# Design review: a minibinder for D,D-heptose 1,7-bisphosphate phosphatase

The target was bacterial D,D-heptose 1,7-bisphosphate phosphatase.

Target sequence: MKVVFVDRDGTLSLEGGYCHPHDFQLAPWAAEGIRLLNQHGLPVIIVTNQTGIAHGRFTVKELLCCFARMIMELSQQNAFLEGMLFQAARDLNLTIRDCFMVGDAGYSDMRAGSAAGCKTVLVLTGWGKSSLLQYREDWANIEPDKIVETFLDAAKWIVSAVPKQLLTTPSSTRIIEL

Starting binder sequence: MRRYLFLRLLRKKGGKAKSPDKDFDDETVTLTLTFDEDGRVASVTVTIDDDDDDDDTVTITPDTDYRDIR

All structures and outcomes described here were computed predictions, plausible but unverified by experiment.

## 1. F6->H

The F6->H variant was predicted to bind about as well as its parent, the starting design, and was not kept. The parent had no reliable binding pose, and the new histidine in the binder's first strand found no lasting contact with the target.

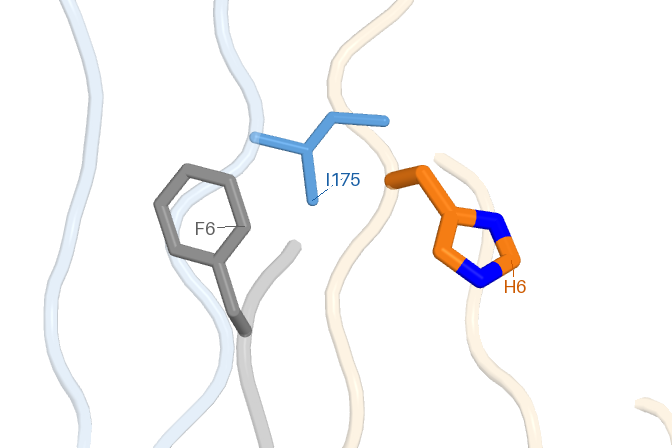
F6->H near target I175, with the parent laid onto the new pose, the old side chain in gray, the new one in orange and target residues in blue. Dashes in these pictures mark polar contacts in a single prediction; the text counts only contacts that most of the models share.

## 2. R8->D/R40->H

Introducing R8->D/R40->H left predicted affinity about the same, and neither edit was retained. In the first strand, D8 only grazed target M84, L85, F86 and I176. In a loop, H40 rested against target S75 and Q76 and hydrogen-bonded to the latter. These contacts brought no evident advantage over the uncertainly placed parent.

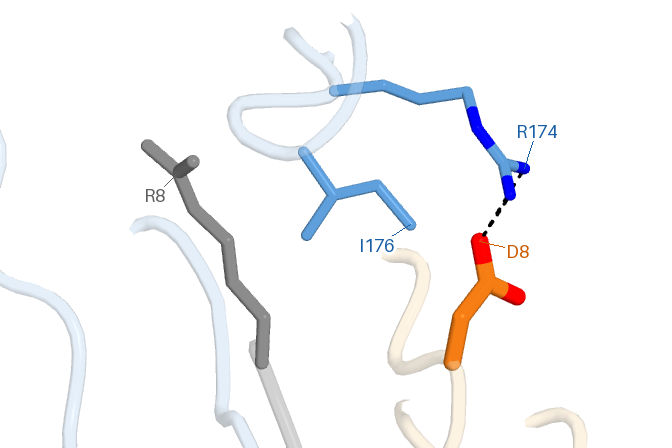
R8->D near target R174 and I176, with the parent laid onto the new pose.

## 3. R2->K

R2->K, compared with the parent, was predicted to preserve affinity. It exchanged one positive side chain for another in the binder's N-terminal loop. Neither design docked convincingly, and R2 stayed.

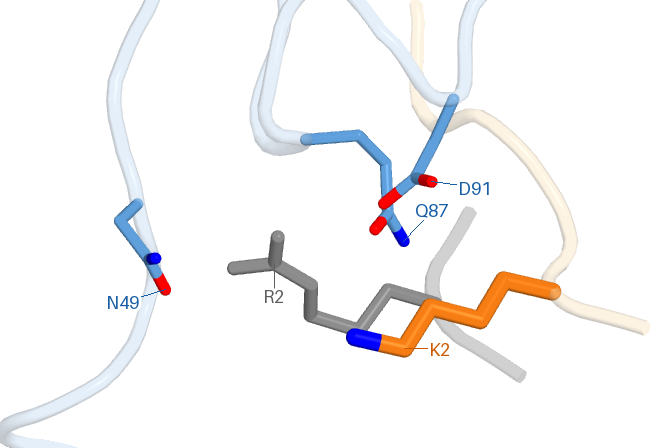
R2->K with target N49, Q87 and D91.

## 4. L10->F

Once L10->F was introduced, the modelled interaction remained about as strong as before. A larger, aromatic side chain in this binder loop left the pose unresolved, and the edit was dropped.

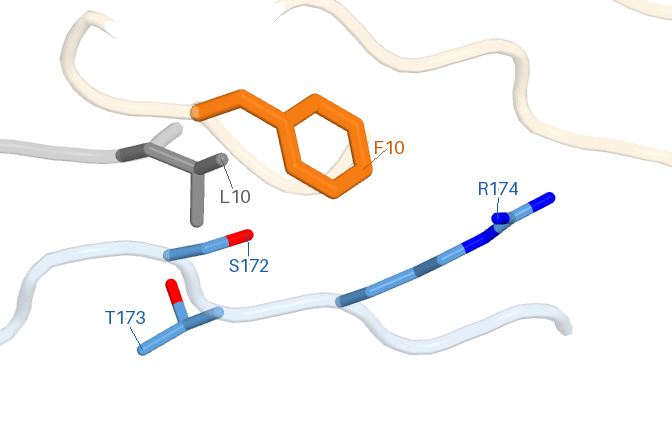
L10->F with target S172, T173 and R174.

## 5. V46->K

The V46->K variant was predicted to bind worse and was discarded. It replaced a branched hydrophobic residue well suited to the binder's fifth strand with a long, charged one. That may have disturbed nonpolar packing, but neither design had a pose reliable enough to show it.

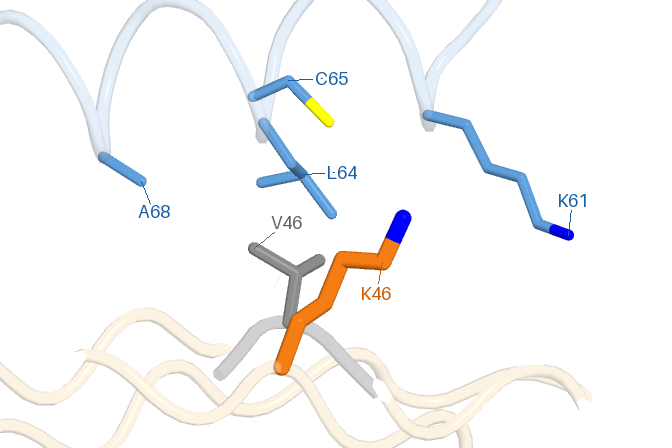
V46->K with target K61, L64, C65 and A68.

## 6. Y66->F

Introducing Y66->F raised predicted affinity, and this variant became the parent. The binder now had a defined pose, with loop residue F66 lying against target P21, H22 and R69. The edit removed only a hydroxyl, suggesting that a plain aromatic ring better suited the proline and histidine rings and the arginine's aliphatic stem.

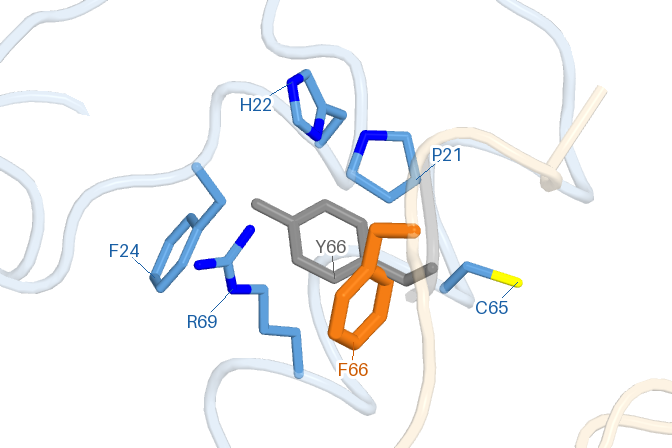
Y66->F with target P21, H22, F24, C65 and R69.

## 7. R8->F

Relative to the new parent, R8->F was expected to leave affinity about level. Binder R8 had formed a salt bridge with target E82. In a shifted pose, F8 instead lay against target M84 and F86 and made a backbone hydrogen bond with M84.

Binder L5 gained contacts with target L85 and L92, while binder Y4 lost target Q87 and binder F6 lost target I45 and G83. Gains and losses apparently cancelled, and the edit was not kept.

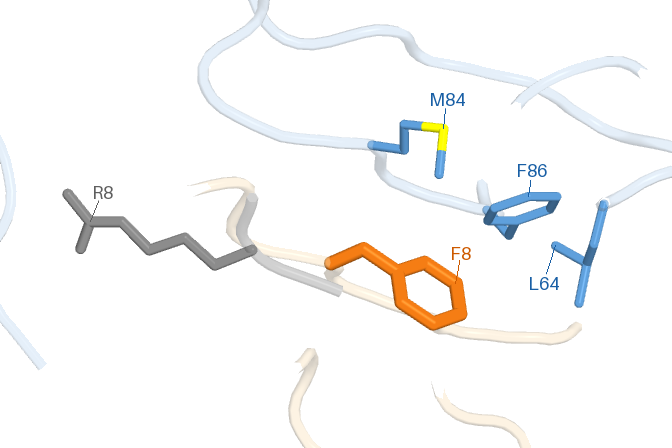
R8->F near target L64, M84 and F86, with the parent laid onto the new pose.

## 8. R40->I

With R40->I in place, the predicted interaction weakened sharply. Binder R40 had hydrogen-bonded from its loop to target N78, which an isoleucine side chain cannot do, and the variant had no dependable pose. This loop position probably favored a polar residue, and R40 stayed.

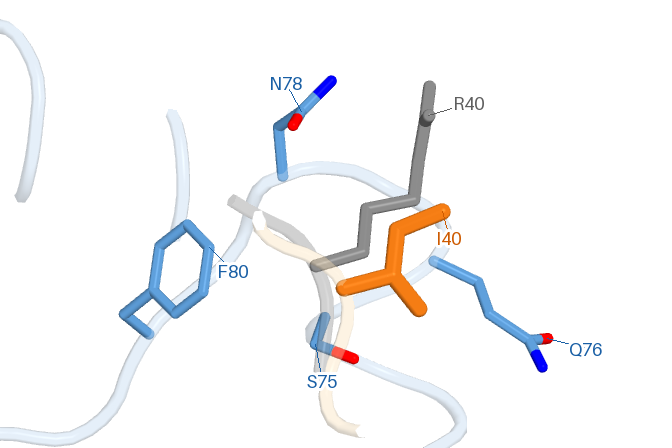
R40->I with target S75, Q76, N78 and F80.

## 9. R11->H

For the R11->H variant, predicted binding was about the same. Binder loop residue R11 had leaned on target F80, whereas the shorter histidine held no consistent contact. The contact with F80 therefore seemed to contribute little, and the parent was unchanged.

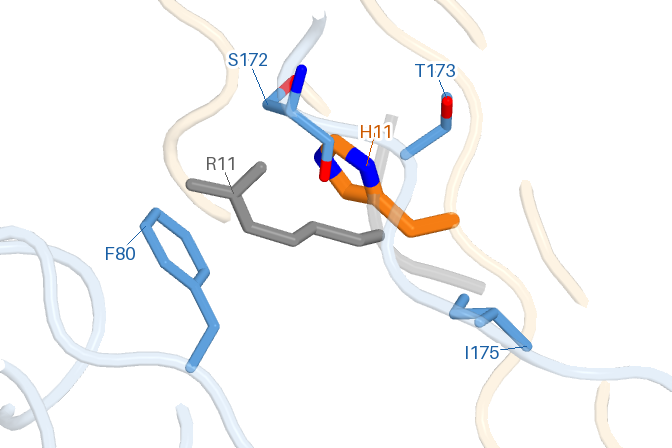
R11->H with target F80, S172, T173 and I175.

## 10. E27->I

Introducing E27->I kept computed affinity near the parent's, and the edit was set aside. In the binder's fourth strand, E27 had only brushed target V60, and isoleucine did not turn that into a stable hydrophobic contact. Binder L9 also lost its packing against target G83, as did binder F24 against target V60, at no apparent cost.

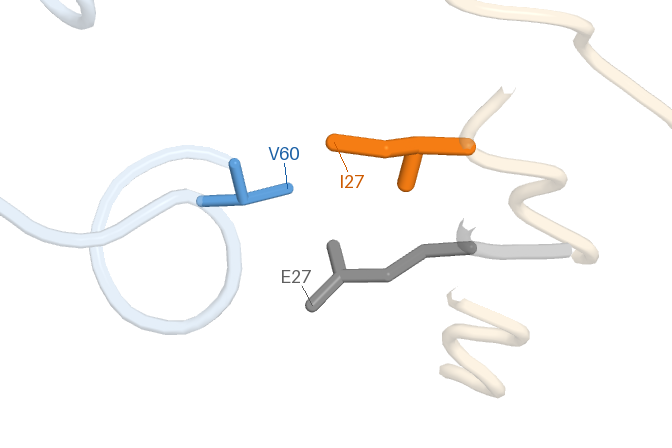
E27->I with target V60.

## 11. V41->N

V41->N was predicted to reduce affinity greatly relative to the parent and was rejected. Binder loop residue V41 had sat against target S75 while its backbone hydrogen-bonded to S75 and Q76. With asparagine, the binder could no longer be placed reliably. Since asparagine has the same backbone groups, the valine side chain may have been what held the loop in position against this target helix.

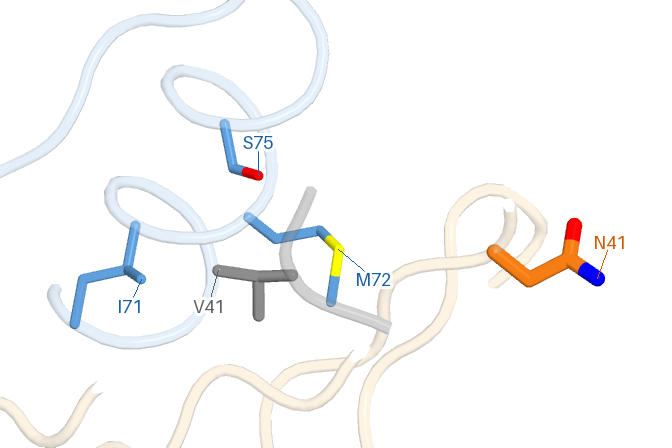
V41->N near target I71, M72 and S75, with the variant laid onto the parent's pose.

## 12. K16->E

Once K16->E was introduced, the modelled interaction strengthened, and the edit was carried forward alongside F66. Neither lysine nor glutamate at this position in the binder's second strand touched the target consistently, so contacts did not explain the gain. The charge reversal might have acted through the binder's fold or through longer-range electrostatics.

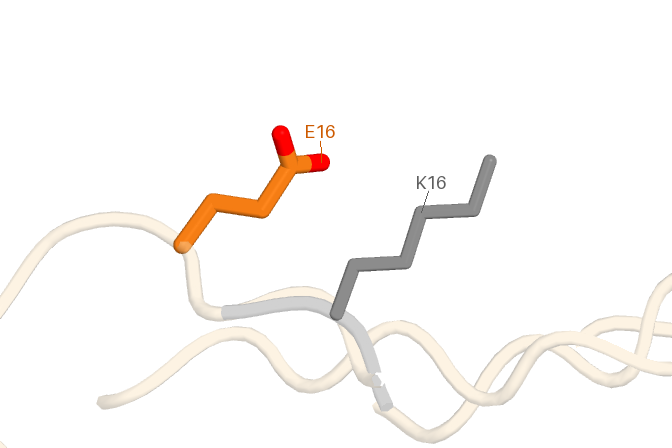
K16->E with the parent laid onto the new pose and no target residue close enough to draw.

## 13. L7->F/R8->Q

The L7->F/R8->Q variant was predicted to bind better and became the parent. In the binder's first strand, F7 kept the leucine's backbone hydrogen bond with target M84 and its packing against M84 and F86. Binder Q8 replaced the salt bridge to target E82 with a hydrogen bond and added another to the backbone of target T173.

The larger ring may have fitted the methionine and phenylalanine surface more fully, or the amide may have suited its polar neighbors. Neither edit was tried alone, so the gain belonged to the pair.

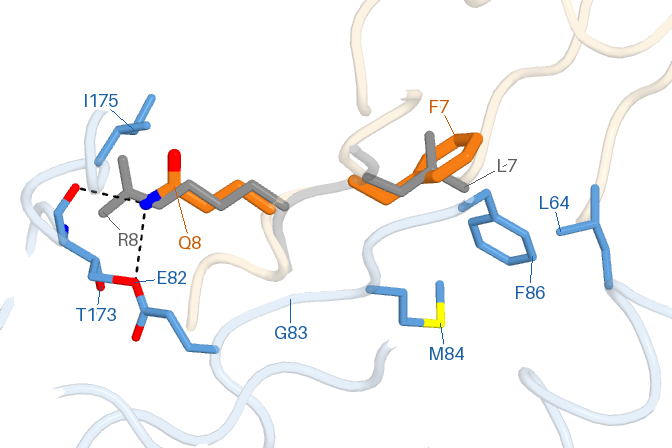
L7->F/R8->Q with target L64, E82, G83, M84, F86, T173 and I175.

## 14. L5->I

Introducing L5->I increased predicted affinity, and the edit was kept. Both residues made the same backbone hydrogen bond from the binder's first strand to target F86. Elsewhere, binder Q8 lost its bond to target T173, and binder F24 and I48 lost contact with target I53 and V60, respectively.

These changes did not account for the improvement. One possibility was that isoleucine, whose beta-branching favors strands, steadied the pairing with the target's strand.

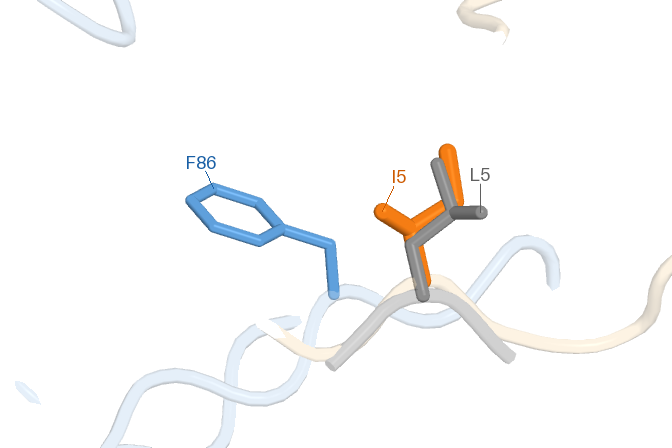
L5->I with target F86.

## 15. V58->T

V58->T, set against the parent, was predicted to maintain affinity and was not adopted. In the binder's sixth strand, valine had rested on target helix residues K61 and C65. The similarly shaped threonine kept the C65 contact and hydrogen-bonded to K61, while binder F6 gained contact with target I176. The site appeared to tolerate modest polarity.

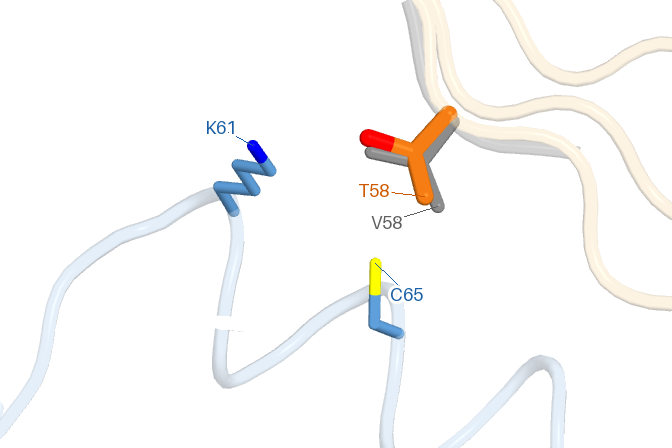
V58->T with target K61 and C65.

## 16. Y4->P

After Y4->P, the predicted interaction became far weaker, and Y4 was retained. The tyrosine in the binder's first strand had nestled against target L85, Q87 and L94, whereas proline only skimmed L85, F86 and Q87. Binder F6 also lost its packing against target G83 and M84, and the backbone of binder I69 lost its hydrogen bond to target H20. Proline removed a broad aromatic surface and probably distorted the strand, although the two effects could not be separated.

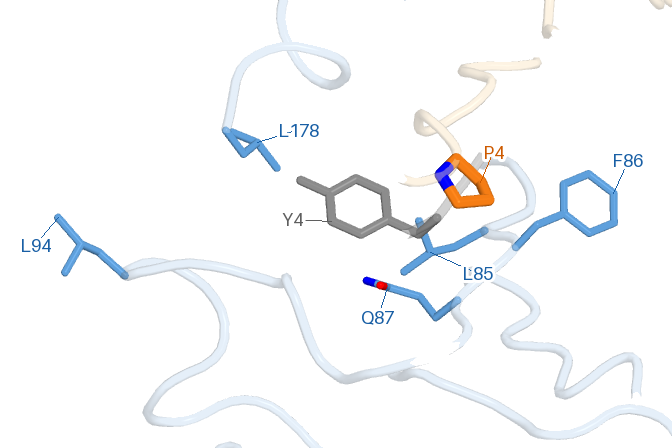
Y4->P with target L85, F86, Q87, L94 and L178.

## The final design and what the predictions favored

The best design was variant 14, which carried L5->I/L7->F/R8->Q/K16->E/Y66->F. It had a confidently modelled interface and was predicted to bind far better than the start.

Final binder sequence: MRRYIFFQLLRKKGGEAKSPDKDFDDETVTLTLTFDEDGRVASVTVTIDDDDDDDDTVTITPDTDFRDIR

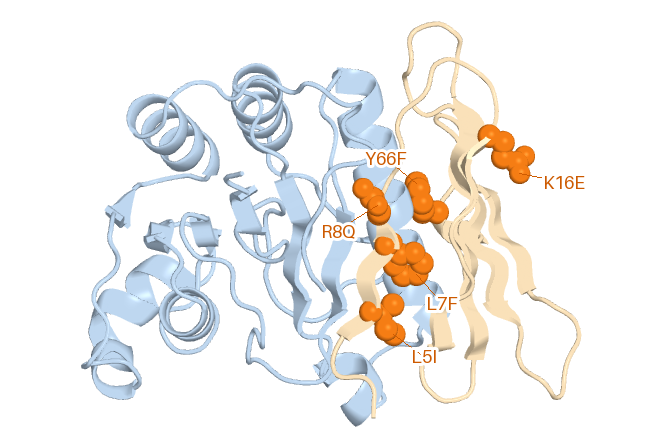
The final complex, with the target in pale blue, the binder in pale orange and side chains that differ from the start as orange spheres.

The predictions favored a binder that paired with the target's E82 to F86 stretch through the backbone at positions 5, 7 and 9. Hydrophobic side chains lined this pairing: beta-branched I5, aromatic Y4 against target L85 and L94, F6 against target I45 and L85, and L9 against target I71 and M84. Aromatic F7 and polar Q8 were favored together, and a salt bridge at position 8 appeared dispensable.

Along the target helix, binder V44, V46, I48, V58, I60 and P62 supplied compact nonpolar contacts, and binder D56 formed a salt bridge with target K61. Of these, only positions 46 and 58 were varied. V46 ended up against target L64, consistent with lysine faring poorly there, while position 58 accepted threonine. In the binder's loops, the predictions favored a hydrogen-bonding side chain at 40, valine at 41 and phenylalanine over tyrosine at 66. Away from the interface, they preferred glutamate to lysine at 16.

The binder edits to avoid, on these predictions, were proline at 4, isoleucine at 40, asparagine at 41 and, less severely, lysine at 46.